Researcher: The target is a calcineurin-like phosphoesterase domain-containing protein from Anaeromicrobium.
Target sequence: MVNIKKIFSHIIGNIYIPKYILHINDPILLHISDTPTILYGPIKRLIHEINPTYIVHTGDLVDNIKLEIYPSKIASYSSSLPKLINILESSKALEVYIGLGNHDKKEVVQNLCNRSILIDSCSKVNIRGISMNIGHFPKRVALNPTTFNLFGHSVEIKTHEKNGHIFLNGITGINIINLNTLDVHILSYPYGTDDIRMRRSRIGF
The binder is a minibinder of 80 residues.
Starting design: QEPTEAESERVARRFLEVVRRARRLRSRRERRALFAEFIAEMPDSAVSAMREALLQASGRSLRRFLLRLLARRRRRRRRR

Predicted starting complex, target first:
């Protein structure tokens, strides 16, 4: 059945939140990645609506600015980034994890963060007894996999399960983990997100 | 109350076309006229879904404009 409400939300650039997500009473983890600035408003609303206990951003925080390719755009990057950091850190999440991407400037991110935990390459963290491997690059995350393995960067490596390890790609979907049931719910990024991301590198098909 | 699957697909295709066309217009007035035309001609069955999607949207200027158009459309329909 076609869900016209979801389609309208998608077309107007919003993140559609199904009602069953809003009714989750368990603690949840929100996983996002490779976020252009046009997503900051929708992400702020999403966090407000679902009130995640944990937030993981797996890098490329200002993804409409390909800073590794265009270092001269550091001023634009630096002026945009505080908006996202404030959205993440003003949430009620107990912990915020940020895995730095190839288009992030560590020093700028570090200077803006008051409570977020920065992950420079890849790190295993324990969240409510659940082992989480967090990093921007899927190959680094896959070297020593844990129960959940959260990444971004590439659309070529899909969300999947292998040998009891769950691999979540935050660029292809907005991932929500129920931390009690271990169920994964995946929301769609809105229409036009990929067009803005595609201005990045020629390798990012 | 709710649109059929075929009606939903037709309305969605029409809305996407309107959005794409509006992106090519440089005039705010022209963009708003295009959306006003779509809102006026949209089937009654899709009104609730459009309103709910707009209430969830983060943008302010276009969102408020479209919500006003939906309200005016509802008032006109009641007078008939």
């Amino acid at each position: 059945m076609v869900n016209i409400k979801k389609i309208f939300s998608h077309i107007i650039g919003n993140i559609y939140i199904p009602k069953y997500i809003l009714h989750i009473n368990d603690p949840i983890l929100l996983h996002i990645s490779d976020t252009p600035t046009i997503l900051y408003g929708p992400i702020k609303r999403l966090i407000h609506e679902i009130n995640p206990t944990y937030i993981v951003h797996t890098g490329d925080l200002v993804d409409n600015i390909k800073l590794e390719i265009y270092p001269s755009k550091i001023a634009s990057y630096s002026s945009s980034l505080p908006k996202l950091i404030n959205i993440l850190e003003s949430s009620k999440a107990l912990e915020v994890y940020i895995g730095l991407g190839n288009h992030d400037k560590k020093e700028v991110v570090q200077n803006l963060c008051n409570r977020s935990i920065l992950i420079d390459s890849c790190s295993k963290v324990n969240i409510r007894g659940i082992s989480m491997n967090i990093g921007h690059f899927p190959k680094r995350v896959a070297l020593n996999p844990t129960t959940f393995n959260l990444f971004g960067h590439s659309v070529e490596i899909k969300t999947h399960e292998k040998n009891g390890h769950i691999f979540l790609n935050g660029i292809t979907g907005i991932n929500i983990i129920n931390l009690n049931t271990l169920d994964v719910h995946i929301l769609s990024y809105p229409y036009g997100t990929d067009d803005i991301r595609m201005r990045r590198s020629r390798i990012g098909f | 109350q709710e649109p059929t699957e075929a009606e939903s697909e037709r309305v969605a295709r029409r809305f996407l076309e309107v959005v794409r066309r509006a992106r090519r217009l440089r005039s705010r007035r022209e963009r708003r006229a295009l959306f006003a035309e779509f809102i006026a001609e949209m089937p009654d069955s899709a009104v609730s879904a459009m309103r709910e999607a707009l209430l969830q949207a983060s943008g302010r200027s276009l969102r408020r404009f479209l919500l006003r158009l939906l309200a005016r459309r509802r008032r006109r329909r009641r007078r008939r």

Modeller: Structures and verdicts here are computed; nobody has measured an affinity.

Researcher: If glutamine 56 to threonine were made, would you call the result a stronger or weaker binder?

Modeller: Neither; it is predicted to be comparable. Gln56, on the binder's helix 3, hydrogen-bonds to the target's Asn14 through its backbone and to the target's Arg45 through its side chain. Thr56 keeps only faint contact with both. The shorter side chain probably reaches less, yet the prediction hardly registers the loss. The starting design remains the working design.

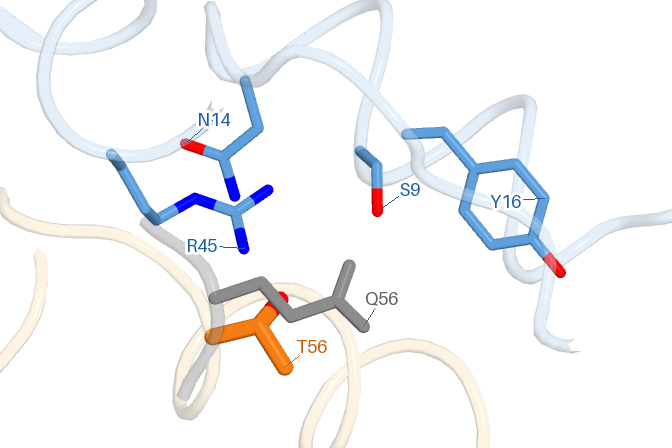
Glutamine 56 to threonine, with the old side chain in gray, the new one in orange and target residues, including Asn14 and Arg45, in blue. Here and below, any dashes link polar atoms that lie close in one sampled model; the text follows the consensus of the predictions, so the two can differ.

Researcher: Before I put three swaps on the order sheet, tell me: do serine 8 to arginine, methionine 50 to alanine and glutamate 52 to glutamine hurt binding together?

Modeller: Yes, predicted binding suffers badly. In the working design, Ser8 on helix 1 sits against the target's Val2 and Ile4. On helix 3, Met50 covers the target's Phe8 and Glu52 pairs its charge with the target's Lys5. The new design has no trustworthy docked position, so it offers no contacts to compare. Bulky charge beside Val2 and Ile4, lost bulk at 50 and lost charge at 52 could each contribute; the trio can't say which matters. The working design stays.

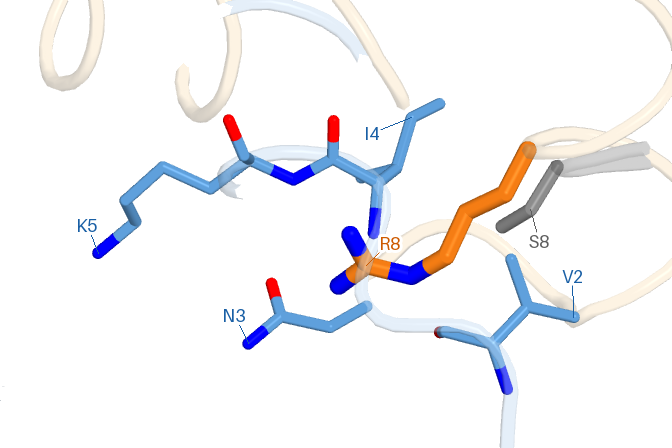
Serine 8 to arginine, laid onto the earlier design's pose near the target's Val2 and Ile4.

Researcher: With respect to the target, does the variant with glutamate 5 to histidine, valine 11 to isoleucine and phenylalanine 15 to tyrosine bind more tightly than the working design?

Modeller: No; binding is predicted to be weaker. All three sit on helix 1. His5 still touches the target's Val2, as Glu5 did. Ile11 keeps the target's Phe8 but loses Ile4, while Tyr15 keeps Ile11 of the target and loses Phe8 and Ile12. Tyrosine's added hydroxyl may suit that greasy patch poorly, but the swaps came together, so the blame stays shared. The working design is unchanged.

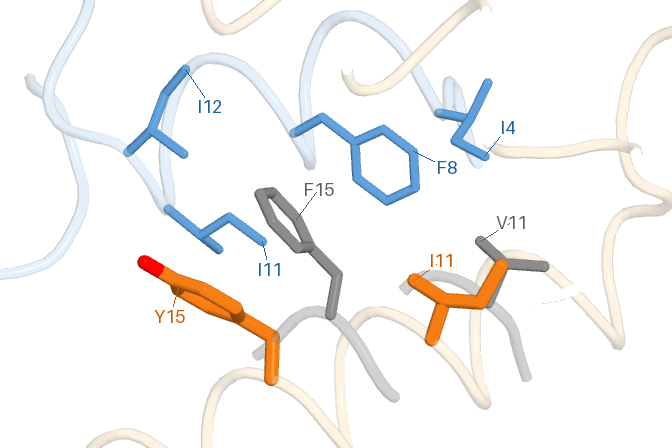
Valine 11 to isoleucine and phenylalanine 15 to tyrosine, near the target's Ile4, Phe8, Ile11 and Ile12.

Researcher: Could glutamate 5 to glutamine, on its own, cost the binder some of its grip on the target?

Modeller: No, the predicted grip stays about as before. Gln5 rests against the target's Val2, just as Glu5 does. The swap removes a negative charge but keeps the length, which suggests that the charge alone adds little here. Glu5 stays in the working design.

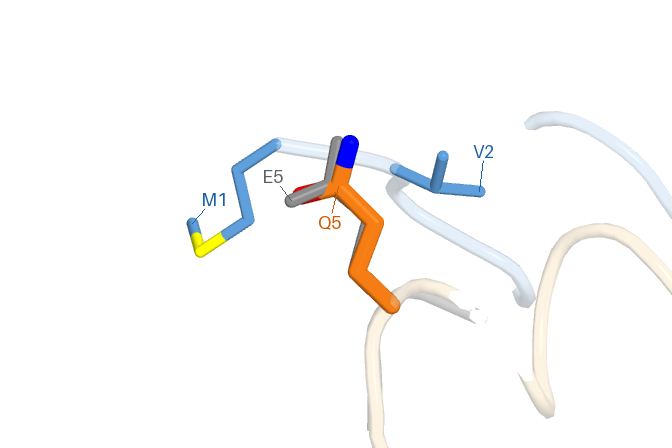
Glutamate 5 to glutamine, beside the target's Met1 and Val2.

Researcher: Does pairing leucine 16 to tyrosine with methionine 50 to phenylalanine weaken binding?

Modeller: No, predicted binding looks unaffected. On helix 1, Leu16 touches the target's Ile11 and Tyr191; Tyr16 keeps only Tyr191. On helix 3, Phe50 still covers Phe8 and adds the target's Ile12. Elsewhere, the binder's Arg23 gains a salt bridge with the target's Asp195, while Arg20 loses its hydrogen bond to Tyr191. Gains and losses may cancel. Neither swap is carried forward.

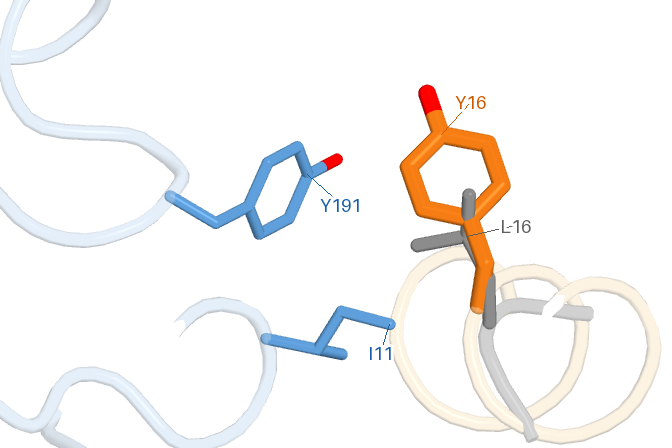
Leucine 16 to tyrosine, near the target's Ile11 and Tyr191.

Researcher: How's binding affected by glutamine 56 to threonine plus serine 58 to threonine?

Modeller: It isn't, really, according to the prediction. This time Thr56 hydrogen-bonds to the target's Asn14 but loses Arg45. In the loop after helix 3, Ser58 rests on the target's Gly41, whereas Thr58 makes only light contact around Asn14, Gly41 and Pro42. This edge of the interface seems tolerant of small polar side chains. The working design stays as it was.

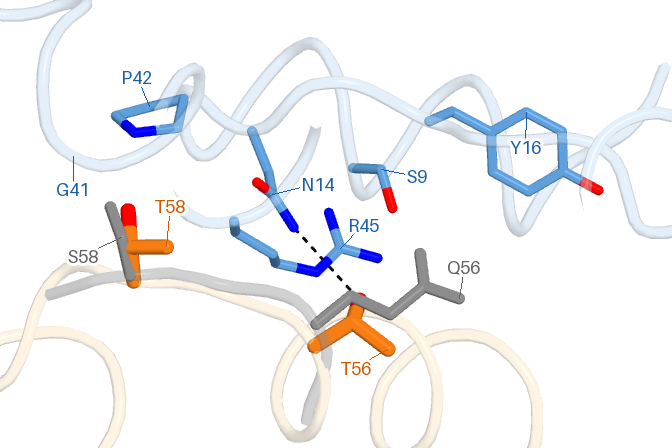
Glutamine 56 to threonine and serine 58 to threonine, near the target's Asn14, Gly41, Pro42 and Arg45.

Researcher: If proline 3 to asparagine, glutamate 52 to proline and glutamine 56 to methionine were made, would you call the result a stronger or weaker binder?

Modeller: Weaker, by a large predicted margin. Pro3, in the loop before helix 1, touches the target's Ile4; Glu52 pairs with Lys5; Gln56 bonds to Asn14 and Arg45. None of this can be traced in the new design, whose placement is too uncertain to read. Proline commonly disrupts helices, so position 52 is a plausible culprit, though not an isolated one. All three swaps are dropped.

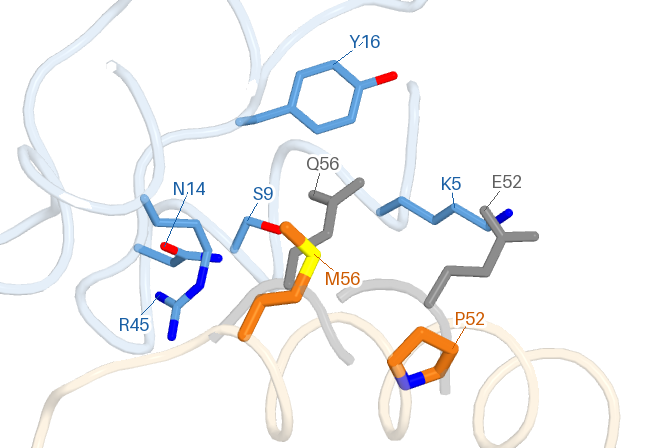
Glutamate 52 to proline and glutamine 56 to methionine, near the target's Lys5, Asn14 and Arg45.

Researcher: Before I put methionine 42 to leucine, alanine 49 to histidine and alanine 57 to serine on the order sheet, tell me: do they hurt binding?

Modeller: No, they are predicted to help. Loop residue 42 only grazes the target's Phe8 either way. On helix 3, Ala49 touches Lys5 and Phe8; His49 touches Ile4 and Phe8. Ser57, in the following loop, has lighter contact with Ile12 than Ala57 had. The binder's Val19 and Arg23 also gain contacts with Tyr191 and Asp195. Histidine's larger ring may cover more of the target, but credit belongs to the set. All three enter the working design.

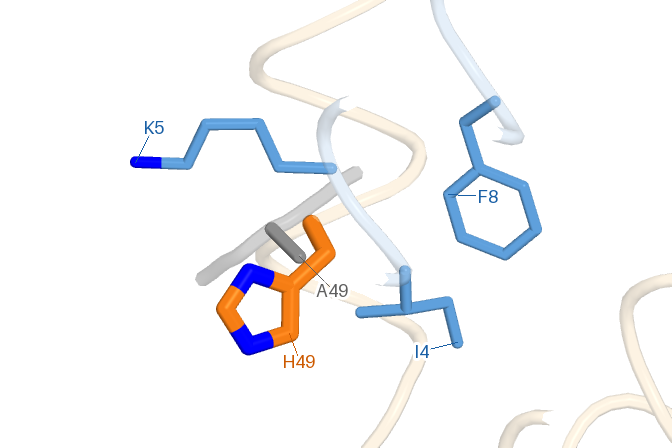
Alanine 49 to histidine, near the target's Ile4, Lys5 and Phe8.

Researcher: With respect to the target, does adding serine 8 to arginine, serine 57 to asparagine and arginine 60 to leucine give tighter binding than the working design?

Modeller: No; predicted binding is much weaker. Ser8 sits against Val2 and Ile4, while Ser57 and Arg60, the latter on helix 4, have only light contacts, both including the target's Ile12. The model cannot settle on a pose for the variant. Arginine 8 again puts bulk and charge beside greasy residues, which may hurt, but its two partners leave that unproven. The working design stands.

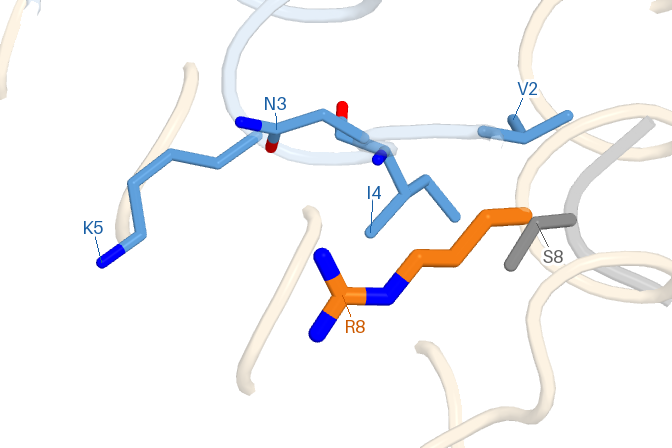
Serine 8 to arginine, laid onto the earlier design's pose near the target's Val2, Ile4 and Lys5.

Researcher: Could glutamate 5 to aspartate cost the binder some of its grip on the target?

Modeller: No, the grip is predicted to tighten. Glu5 touches only Val2. Asp5 touches Met1 and Val2, and its side chain hydrogen-bonds to the backbone of Val2. With no other swap involved, the gain belongs to this one. The shorter acid seems to fit the spot better than glutamate. Asp5 joins the working design.

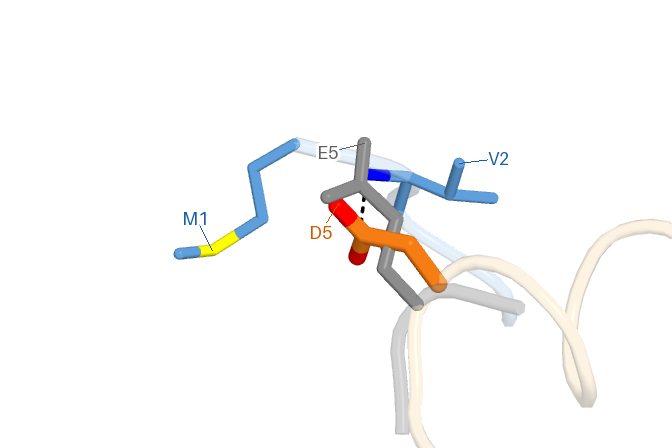
Glutamate 5 to aspartate, beside the target's Met1 and Val2.

Researcher: Do valine 11 to serine, phenylalanine 15 to leucine and methionine 50 to phenylalanine weaken binding together?

Modeller: No, they are predicted to strengthen it. Ser11 keeps Phe8 but gives up Ile4. Leu15 holds the same three target residues as Phe15: Phe8, Ile11 and Ile12. Phe50 still covers Phe8. Some contacts near the start of helix 1 disappear, including Asp5 with Met1, so the contact list doesn't fully explain the gain. One possibility is that leucine and phenylalanine share the greasy surface well. The trio becomes part of the working design.

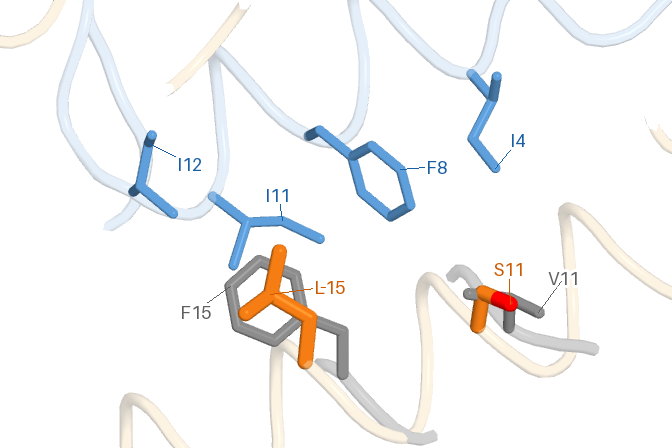
Valine 11 to serine and phenylalanine 15 to leucine, near the target's Ile4, Phe8, Ile11 and Ile12.

Researcher: How's binding affected by alanine 12 to glycine, phenylalanine 50 to tyrosine and glutamine 56 to asparagine?

Modeller: Negatively, and the predicted drop is large. Ala12, on helix 1, lightly touches Ile7, Phe8 and Ile11 of the target; Phe50 covers Phe8; Gln56 now contacts Arg45, including through a backbone hydrogen bond. The variant yields no reliable interface. Glycine tends to loosen helices, and tyrosine brings a polar group towards Phe8; either could matter, and the result doesn't separate them. The working design is kept.

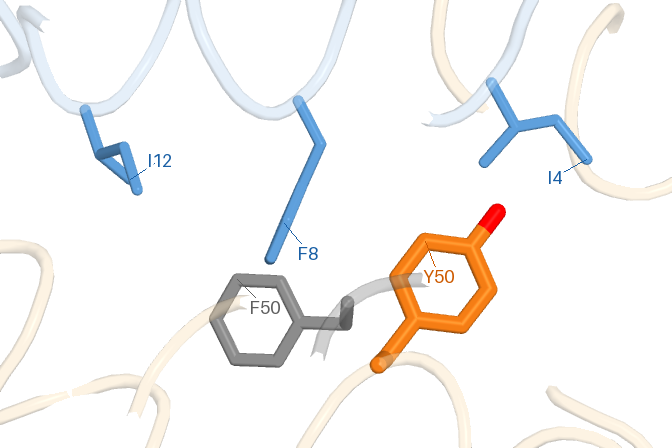
Phenylalanine 50 to tyrosine, near the target's Ile4, Phe8 and Ile12.

Researcher: If phenylalanine 50 to leucine were made alone, would you call the result a stronger or weaker binder?

Modeller: Weaker, again by a large predicted margin. Phe50 covers the target's Phe8, and with Leu50 the model loses confidence in where the binder sits. Losing the aromatic ring is the likely problem, although methionine served here earlier, when residue 15 was still phenylalanine. Phe50 stays in the working design.

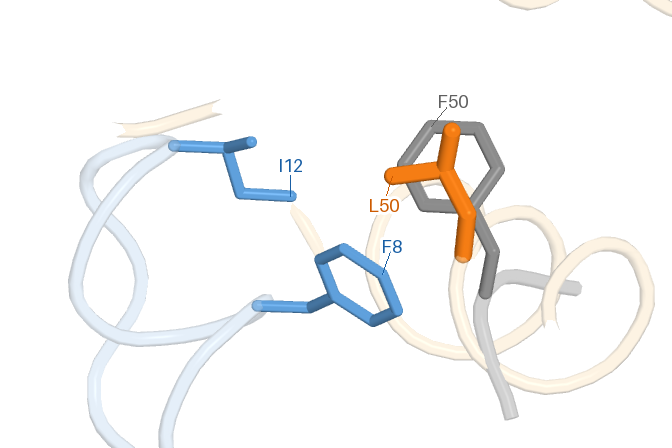
Phenylalanine 50 to leucine, near the target's Phe8 and Ile12.

Researcher: Before I put glutamate 9 to leucine, serine 58 to threonine and arginine 78 to glycine on the order sheet, tell me: do they hurt binding?

Modeller: No, predicted binding improves. On helix 1, Glu9 merely grazes Val2, while Leu9 sits firmly against it. Thr58 keeps Ser58's contact with Gly41, and residue 78, on helix 4, has no steady contact before or after. Asp5 also regains Met1. A greasy side chain facing Val2 is a sensible reason, but not an isolated one. All three are carried forward.

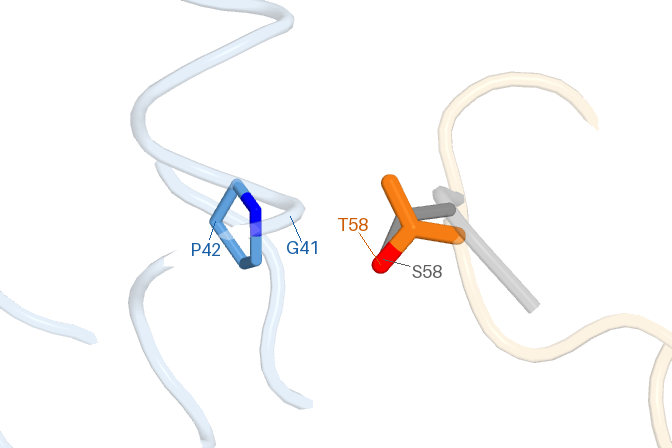
Serine 58 to threonine, near the target's Gly41 and Pro42.

Researcher: With respect to the target, does the variant with leucine 16 to tyrosine and alanine 46 to leucine bind more tightly than the working design?

Modeller: No, predicted binding is essentially unchanged. Tyr16 keeps Tyr191 but loses Ile11, and Arg20's hydrogen bond to Tyr191 goes too. On helix 3, Leu46 keeps Ala46's contact with Phe8 and adds Ile4. The extra greasy contact may offset the losses. The working design keeps Leu16 and Ala46.

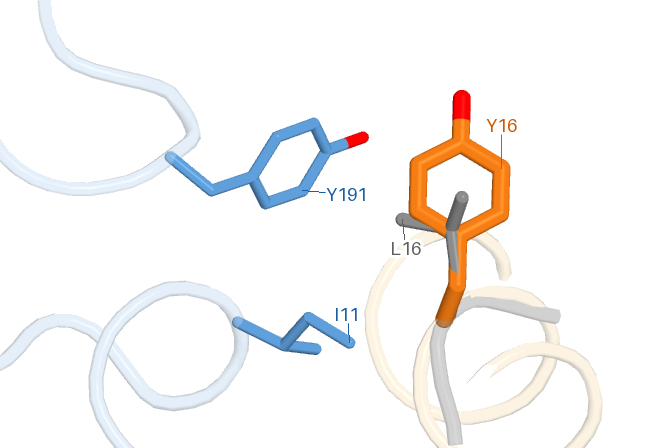
Leucine 16 to tyrosine, near the target's Ile11 and Tyr191.

Researcher: Could leucine 54 to alanine with phenylalanine 65 to methionine cost the binder some of its grip?

Modeller: No, the grip is predicted to tighten. Residue 54, on helix 3, only brushes Ile12 before and after, and residue 65, on helix 4, has no steady contact either way. Thr58 does gain the target's Arg45, but the contacts leave most of the improvement unexplained. Both swaps are kept.

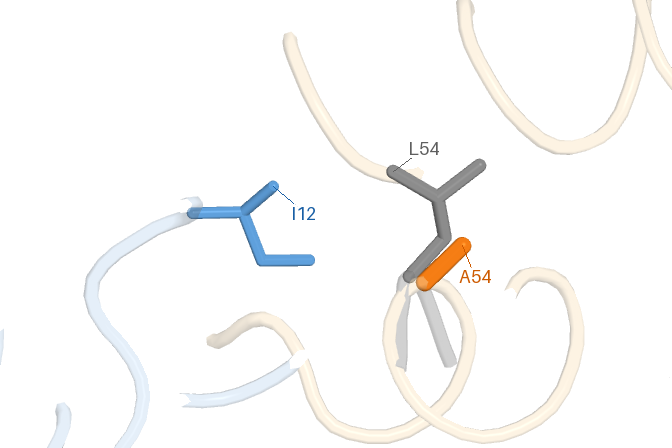
Leucine 54 to alanine, near the target's Ile12.

Researcher: So which design is the overall best?

Modeller: This last one, predicted to be far better than the starting design.
Final design: QEPTDAESLRSARRLLEVVRRARRLRSRRERRALFAEFIAELPDSAVSHFREAALQSTGRSLRRMLLRLLARRRRRRGRR

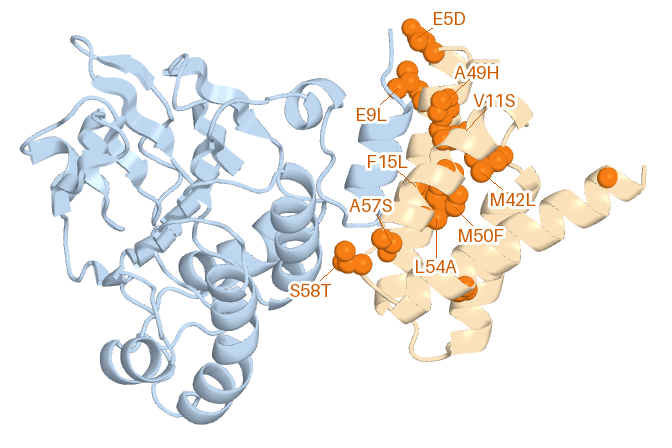
The whole final complex, with the target in pale blue, the binder in pale orange and the side chains that differ from the start as orange spheres.

Researcher: What does this target want from a binder?

Modeller: The predictions favor a greasy face across helices 1 and 3, set against the target's Ile4, Phe8, Ile11 and Ile12. Leu15, Leu16 and Val19 supply it on helix 1; Ala46, Phe50 and Ala53 on helix 3. Position 50 wants phenylalanine in the later designs: leucine alone is predicted to be very costly there, and alanine and tyrosine appear only in failing sets.

Researcher: And around the edges?

Modeller: Aspartate at 5 has the clearest support, since it was tested alone and its side chain bonds to Val2's backbone. Keep Ser8 small; arginine there appears in two sets predicted to be far weaker. Leucine at 9, serine at 11 and histidine at 49 came with gains, but always in company. Positions 56 and 58 accept threonine, while methionine or asparagine at 56 appears only in failing sets. Avoid proline at 52 and glycine at 12 as a precaution, since neither was tested alone.